The target was an MFS transporter from unclassified Blastocatellia, possibly a single domain of it.

Target sequence: MKSEFKFHDVLRVRFADTDLQGIVFNGNYLTYYDNAWTEYFRAMGLTYGFLLESGVDTVLARTSIEFKSVARFDDLLEVYARISSMGRTSLIFDFEIYPKDEDRLISKAISVYVCVDPKTLGKIEVPEWLRGQISEFEEREFRN

Starting nanobody binder, numbered sequentially along the chain: EVQLVESGGGLVQAGGSLRLSCVASGIILRNDIMAWYRQPPGNERDWVATITKRATGYADSVKGRFTVSRDNAKNTLYLQMNSLEPEDTATYYCWDNSNKIWGQGTLVTVSS

A model of the two together, with the target as the first chain:
Amino acid sequence: MKSEFKFHDVLRVRFADTDLQGIVFNGNYLTYYDNAWTEYFRAMGLTYGFLLESGVDTVLARTSIEFKSVARFDDLLEVYARISSMGRTSLIFDFEIYPKDEDRLISKAISVYVCVDPKTLGKIEVPEWLRGQISEFEEREFRN
Amino acid sequence: EVQLVESGGGLVQAGGSLRLSCVASGIILRNDIMAWYRQPPGNERDWVATITKRATGYADSVKGRFTVSRDNAKNTLYLQMNSLEPEDTATYYCWDNSNKIWGQGTLVTVSS
């Protein structure tokens, strides 16, 4: 449900995103979600560069994508993103994609990102300052 | 003019303490994401600590020894540095992530 999200990114479907019928190729949804990840953190004031310089990176460990309806060349899409839970070392993202000004669900995903040390790629705990920033942005408290 | 000015650096014996200050003018720091970095002589700038509205975070090398805080009434960010070691010798910079502004830095020298 769109109403559960504080944030969405906007993109336009390009020819390069589509097959011969002008429908978005399944694999390109991963790119839409990845870009939404980037813009999600930017919206709370955290560029990727700042995250790296502050000792935290993430690695996508798992994703599950559902394809509910099609998106076509030249559609404007709203890619909704939120963190729905945080584990000791993981951030769970929910994503939902809708056409602009419509309630028709195009795709949804649940993705597991693991926090890592940017230099070693070793798994680390989600930093407390990052938990706090996410809790502020999502306007909720997360259980450990 | 918007600027950040660090102070409180100096020469200190190993095991000693210093408190660094970062005073902002032309902006209000109240809820900004801010950070301290340090640049050891001849080396790259390293992250030290971050403060957000709700929380703080520290590099492993300084956890338990350094504390970042802010005083909104004085528009000032602080770094309390305890149990200083020679490896803490560096120029310390504050960073306001919301306004993308660096301070000029303050030198801390820890002698053995």

All structures and binding effects described here came from computation, not measurement.

## Step 1: positions 54 and 100

The binder received tryptophan in place of Arg54 (CDR2) and glutamine in place of Lys100 (CDR3). Arg54 had rested against target Gly132 and formed salt bridges with Glu136 and Glu141, whereas Lys100 only grazed target Thr47. With both edits in place, the binder was predicted to bind far worse, and no reliable pose emerged. A bulky indole may have fitted poorly beside the helix, although neither edit was tested alone.

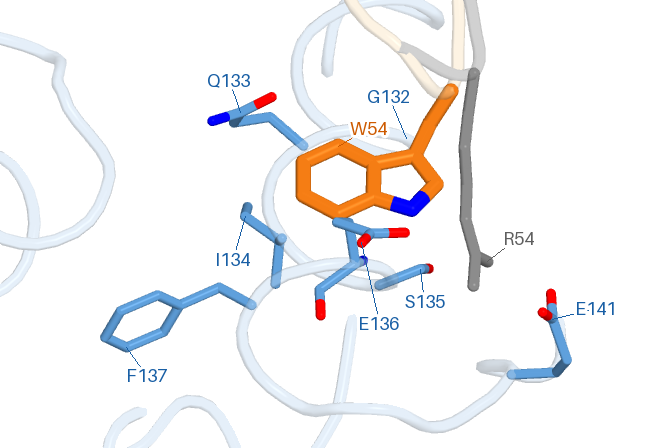
Tryptophan in place of Arg54, overlaid on the earlier pose near target Gly132, Glu136 and Glu141, with the old side chain gray, the new one orange and target residues blue. Throughout, dashed lines are the polar contacts of just the one model drawn; the text follows the consensus of the predictions, so the two can differ.

## Step 2: positions 52 and 97

The edits were histidine in place of Thr52 (CDR2), which lay against target Trp129, and tyrosine in place of Asn97 (CDR3), which touched target Phe50 and hydrogen-bonded to the Gly45 backbone. The modelled hold on the target became far looser. The complex could not be placed with confidence; either ring might have crowded its site, and tyrosine probably could not reproduce the backbone bond.

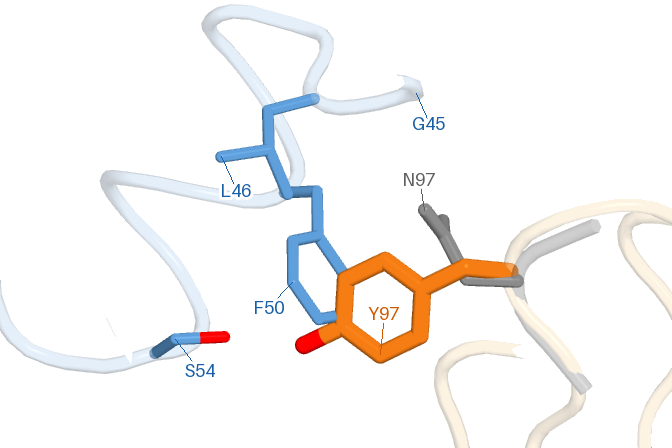
Tyrosine in place of Asn97, overlaid on the earlier pose beside target Gly45, Leu46 and Phe50.

## Step 3: positions 33 and 100

Alanine in place of Ile33 (CDR1) was paired with threonine in place of Lys100. Ile33 had nestled among target Leu46, Phe50 and Gln133, while Lys100 was peripheral. Adding these edits was expected to make binding far weaker. No dependable pose remained, perhaps because alanine left a largely hydrophobic site underfilled.

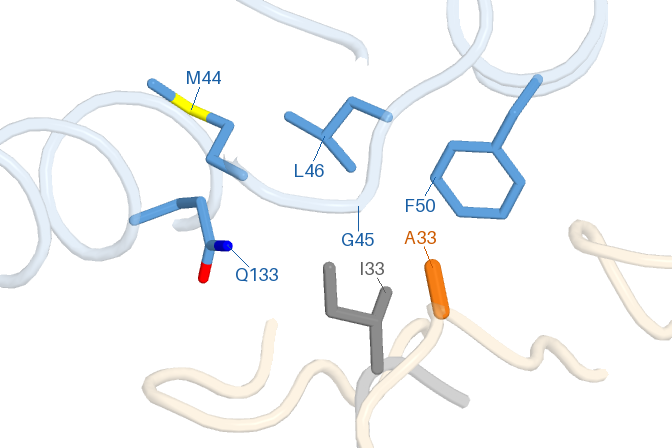
Alanine in place of Ile33, with target Leu46, Phe50 and Gln133.

## Step 4: positions 33 and 57

This step put leucine in place of Ile33, next to target Leu46 and Phe50, and lysine in place of Gly57 (CDR2), which brushed target Trp129. Afterwards, the predicted affinity was far lower and the binding geometry uncertain. Leucine's different branching or the long charged chain replacing glycine could have been responsible.

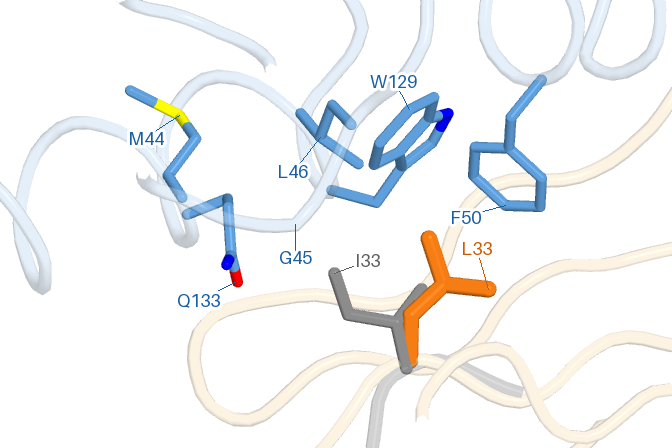
Leucine in place of Ile33, overlaid on the earlier pose among target Leu46, Phe50 and Gln133.

## Step 5: positions 50 and 56

The binder's CDR2 took glutamine in place of Thr50 and arginine in place of Thr56. Thr50 had leaned on target Trp129, and Thr56 had skimmed Glu128 and Trp129. So edited, the binder bound far worse in the model, without a trustworthy pose. Longer polar chains may have suited the aromatic surface poorly, despite the acidic Glu128 nearby.

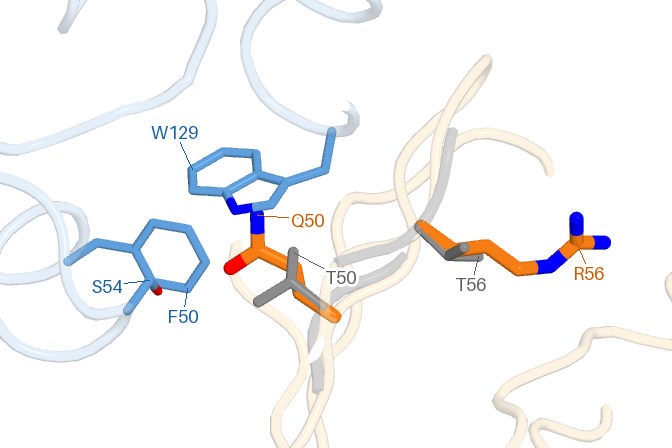
Glutamine in place of Thr50 and arginine in place of Thr56, overlaid on the earlier pose near target Phe50 and Trp129.

## Step 6: position 54

The sole edit was alanine in place of Arg54, the partner of target Gly132, Glu136 and Glu141. The predicted hold was neither appreciably tighter nor looser, and the starting design remained the incumbent. Ala54 kept only the Gly132 contact. The salt bridges thus appeared to contribute little, as is common for ion pairs exposed to water.

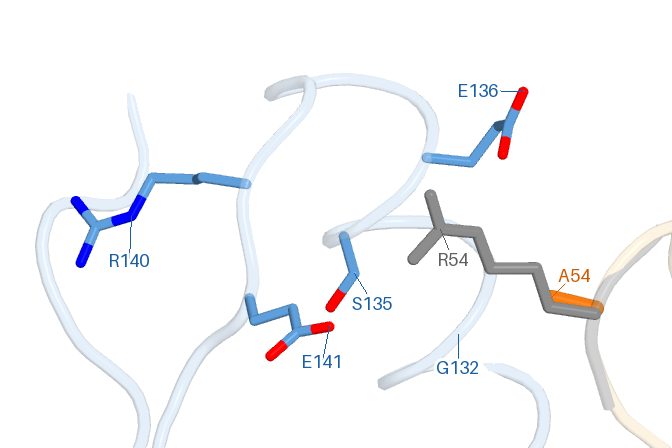
Alanine in place of Arg54, with target Gly132, Glu136 and Glu141.

## Step 7: position 52

Lysine was tried in place of Thr52, which sat against target Trp129. This edit was expected to make binding weaker. No pose could be assigned reliably, but the result suggested that a long charged chain was a poor substitute for a compact one here.

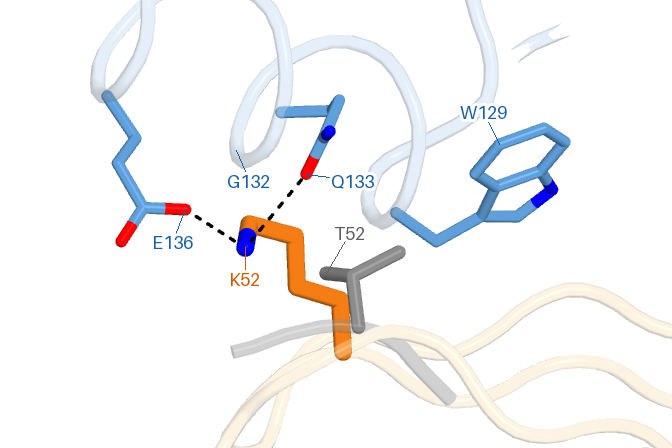
Lysine in place of Thr52, with target Trp129, Gln133 and Glu136.

## Step 8: position 33

Valine in place of Ile33 shortened by one carbon the side chain contacting target Leu46, Phe50 and Gln133. After this edit, the computed affinity was far lower, and no convincing pose was found. The site apparently needed isoleucine's full reach, which was also consistent with step 3.

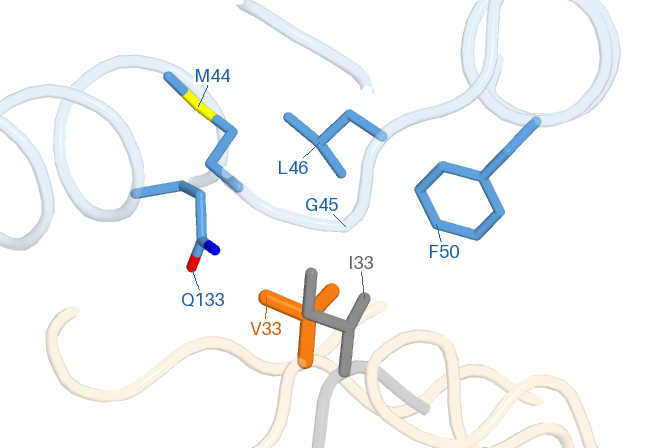
Valine in place of Ile33, with target Leu46, Phe50 and Gln133.

## Step 9: positions 50 and 54

Serine in place of Thr50, beside target Trp129, accompanied threonine in place of Arg54, which had paired with target Glu136 and Glu141. With these in place, the binder was predicted to bind far worse and had no well-defined pose. Since alanine had been tolerated at 54, lost charge seemed an unlikely explanation. Removing the methyl at 50 or introducing a branched residue at 54 could have mattered more.

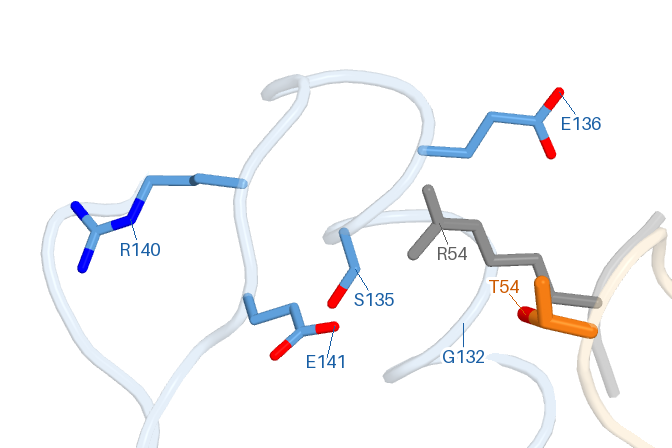
Threonine in place of Arg54, with target Gly132, Glu136 and Glu141.

## Step 10: positions 33 and 52

The edits were leucine in place of Ile33, which touched target Leu46, Phe50 and Gln133, and alanine in place of Thr52, which touched Trp129. The computed hold was far looser, and the pose was unresolved. Both edits removed a beta-branched side chain and may have spoiled the close fit, but their effects could not be separated.

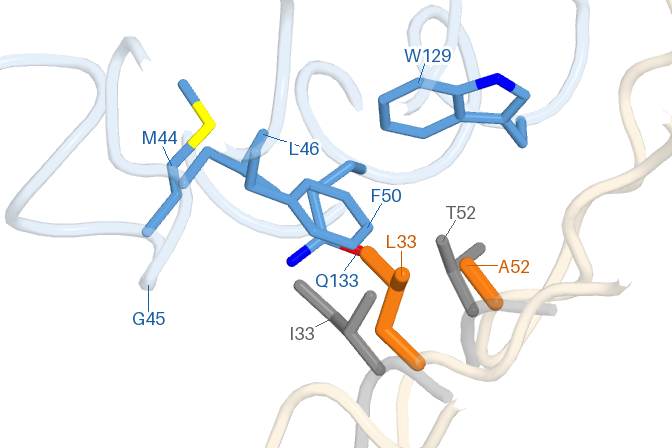
Leucine in place of Ile33 and alanine in place of Thr52, with target Leu46, Phe50, Trp129 and Gln133.

## Step 11: positions 54 and 55

Threonine in place of Arg54 was combined with leucine in place of Ala55 (CDR2). The old residues had contacted target Gly132, Glu136 and Glu141, and target Trp129, respectively. Adding the pair was expected to make binding far weaker. No credible pose resulted. Leucine may have been too large beside Trp129, though Thr54, shared with step 9, was also suspect.

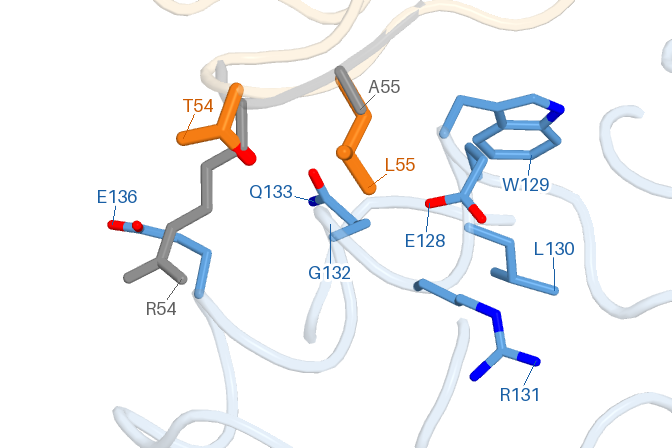
Threonine in place of Arg54 and leucine in place of Ala55, overlaid on the earlier pose near target Trp129, Gly132 and Glu136.

## Step 12: position 52

Valine in place of Thr52 exchanged a hydroxyl for a methyl next to target Trp129. After this edit, the predicted affinity was higher, and the variant became the incumbent. Val52 contacted both Trp129 and Gln133. Elsewhere, binder Ala35 met target Phe50, and binder Thr56 formed a backbone-to-backbone hydrogen bond with Trp129. Valine probably suited the indole by being nonpolar while retaining threonine's shape, which histidine, lysine and alanine had not.

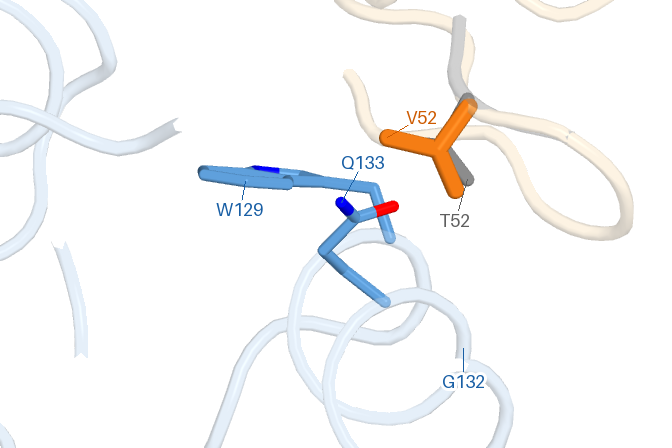
Valine in place of Thr52, with target Trp129, Gly132 and Gln133.

## Step 13: positions 50 and 54

The incumbent, now carrying Val52, received valine in place of Thr50 and histidine in place of Arg54. In that design, Thr50 lay on target Trp129 and Arg54 formed a salt bridge with target Glu136. With both edits in place, the binder was predicted to bind better, and both were carried forward.

Val50 touched target Phe50 as well as Trp129, while His54 only grazed Glu136. Framework Tyr37 of the binder gained a hydrogen bond to target Glu53, and the Thr56 backbone bond was lost. Nonpolar packing against both rings was a plausible source of the gain, though valine was not tested alone.

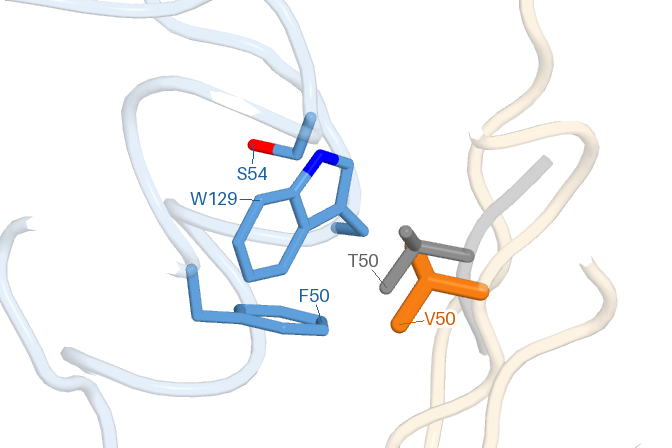
Valine in place of Thr50, with target Phe50, Ser54 and Trp129.

## Step 14: positions 54 and 55

Arginine in place of His54, which had scarcely reached target Glu136, came with glycine in place of Ala55, which had rested on target Trp129. The modelled hold became tighter, making this variant the incumbent. Arg54 lay against Gly132 and Glu136 and formed a salt bridge with Glu141, while Gly55 only brushed Trp129. The restored contacts or greater loop freedom might have helped; step 6 cautioned against crediting arginine alone.

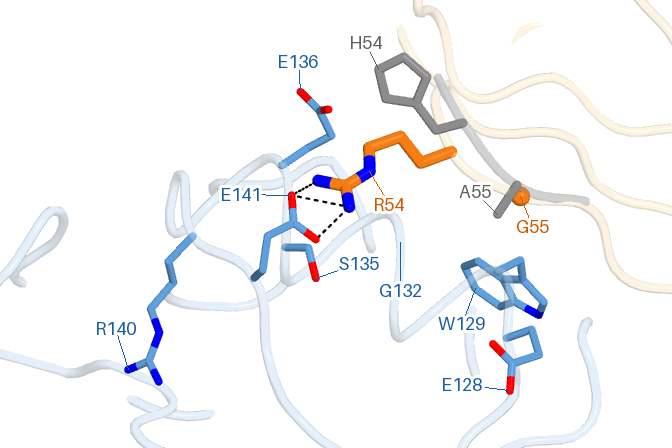
Arginine in place of His54 and glycine in place of Ala55, with target Trp129, Gly132, Glu136 and Glu141.

## Step 15: positions 50 and 56

The edits were threonine in place of Val50, which contacted target Phe50 and Trp129, and serine in place of Thr56, which skimmed Trp129. Adding them was expected to make binding weaker, so the incumbent stood. Thr50 retained both aromatic contacts and gained a hydrogen bond to target Ser54, while Ser56 lightly touched Glu128 and Trp129. The contacts alone did not explain the decline. Burying a hydroxyl may have cost more than the bond repaid, or serine may have contributed.

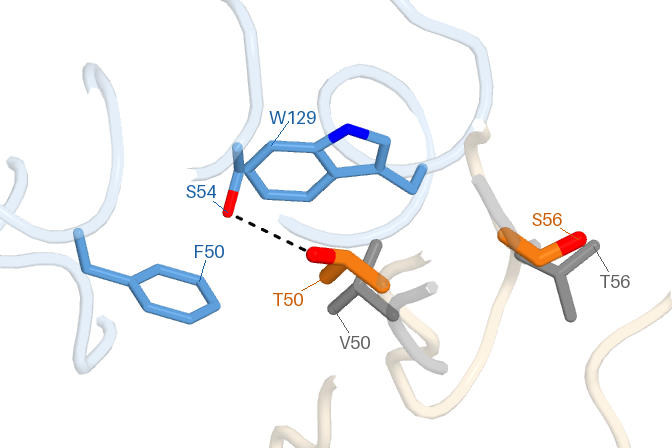
Threonine in place of Val50 and serine in place of Thr56, with target Phe50, Ser54 and Trp129.

## Final design and target preferences

The best design came from step 14 and differed from the start by Val50, Val52 and Gly55. It was predicted to bind far better, with a confidently modelled interface.

Final sequence: EVQLVESGGGLVQAGGSLRLSCVASGIILRNDIMAWYRQPPGNERDWVAVIVKRGTGYADSVKGRFTVSRDNAKNTLYLQMNSLEPEDTATYYCWDNSNKIWGQGTLVTVSS

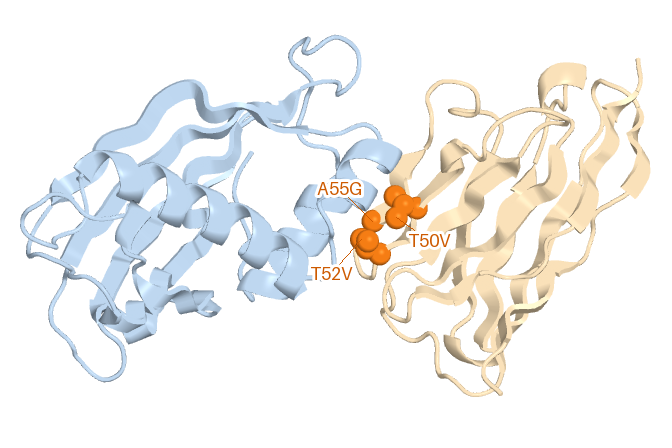
The final complex, with the target pale blue, the binder pale orange and side chains differing from the start as orange spheres.

The predictions favored compact, branched hydrophobic side chains against the target's helical Phe50 and Trp129. On the binder, that meant valine at 52 and probably at 50, with isoleucine at 33 reaching target Gly45, Leu46, Phe50 and Gln133, and Ala35 also touching Phe50.

Polar contacts surrounded this core. Binder Asn97 bonded to the target's Gly45 backbone, Tyr37 and Trp47 met Glu53, and Lys53 and Arg54 paired with Glu136 and Glu141, respectively. Of these, only Arg54 was edited alone, and it appeared dispensable in the starting design.

The predictions argued against shortening Ile33 or placing lysine at 52. Less certainly, because the edits came in pairs, they disfavored leucine at 33, polar residues at 50, histidine or alanine at 52, tryptophan or threonine at 54, larger residues at 55 to 57, and tyrosine at 97.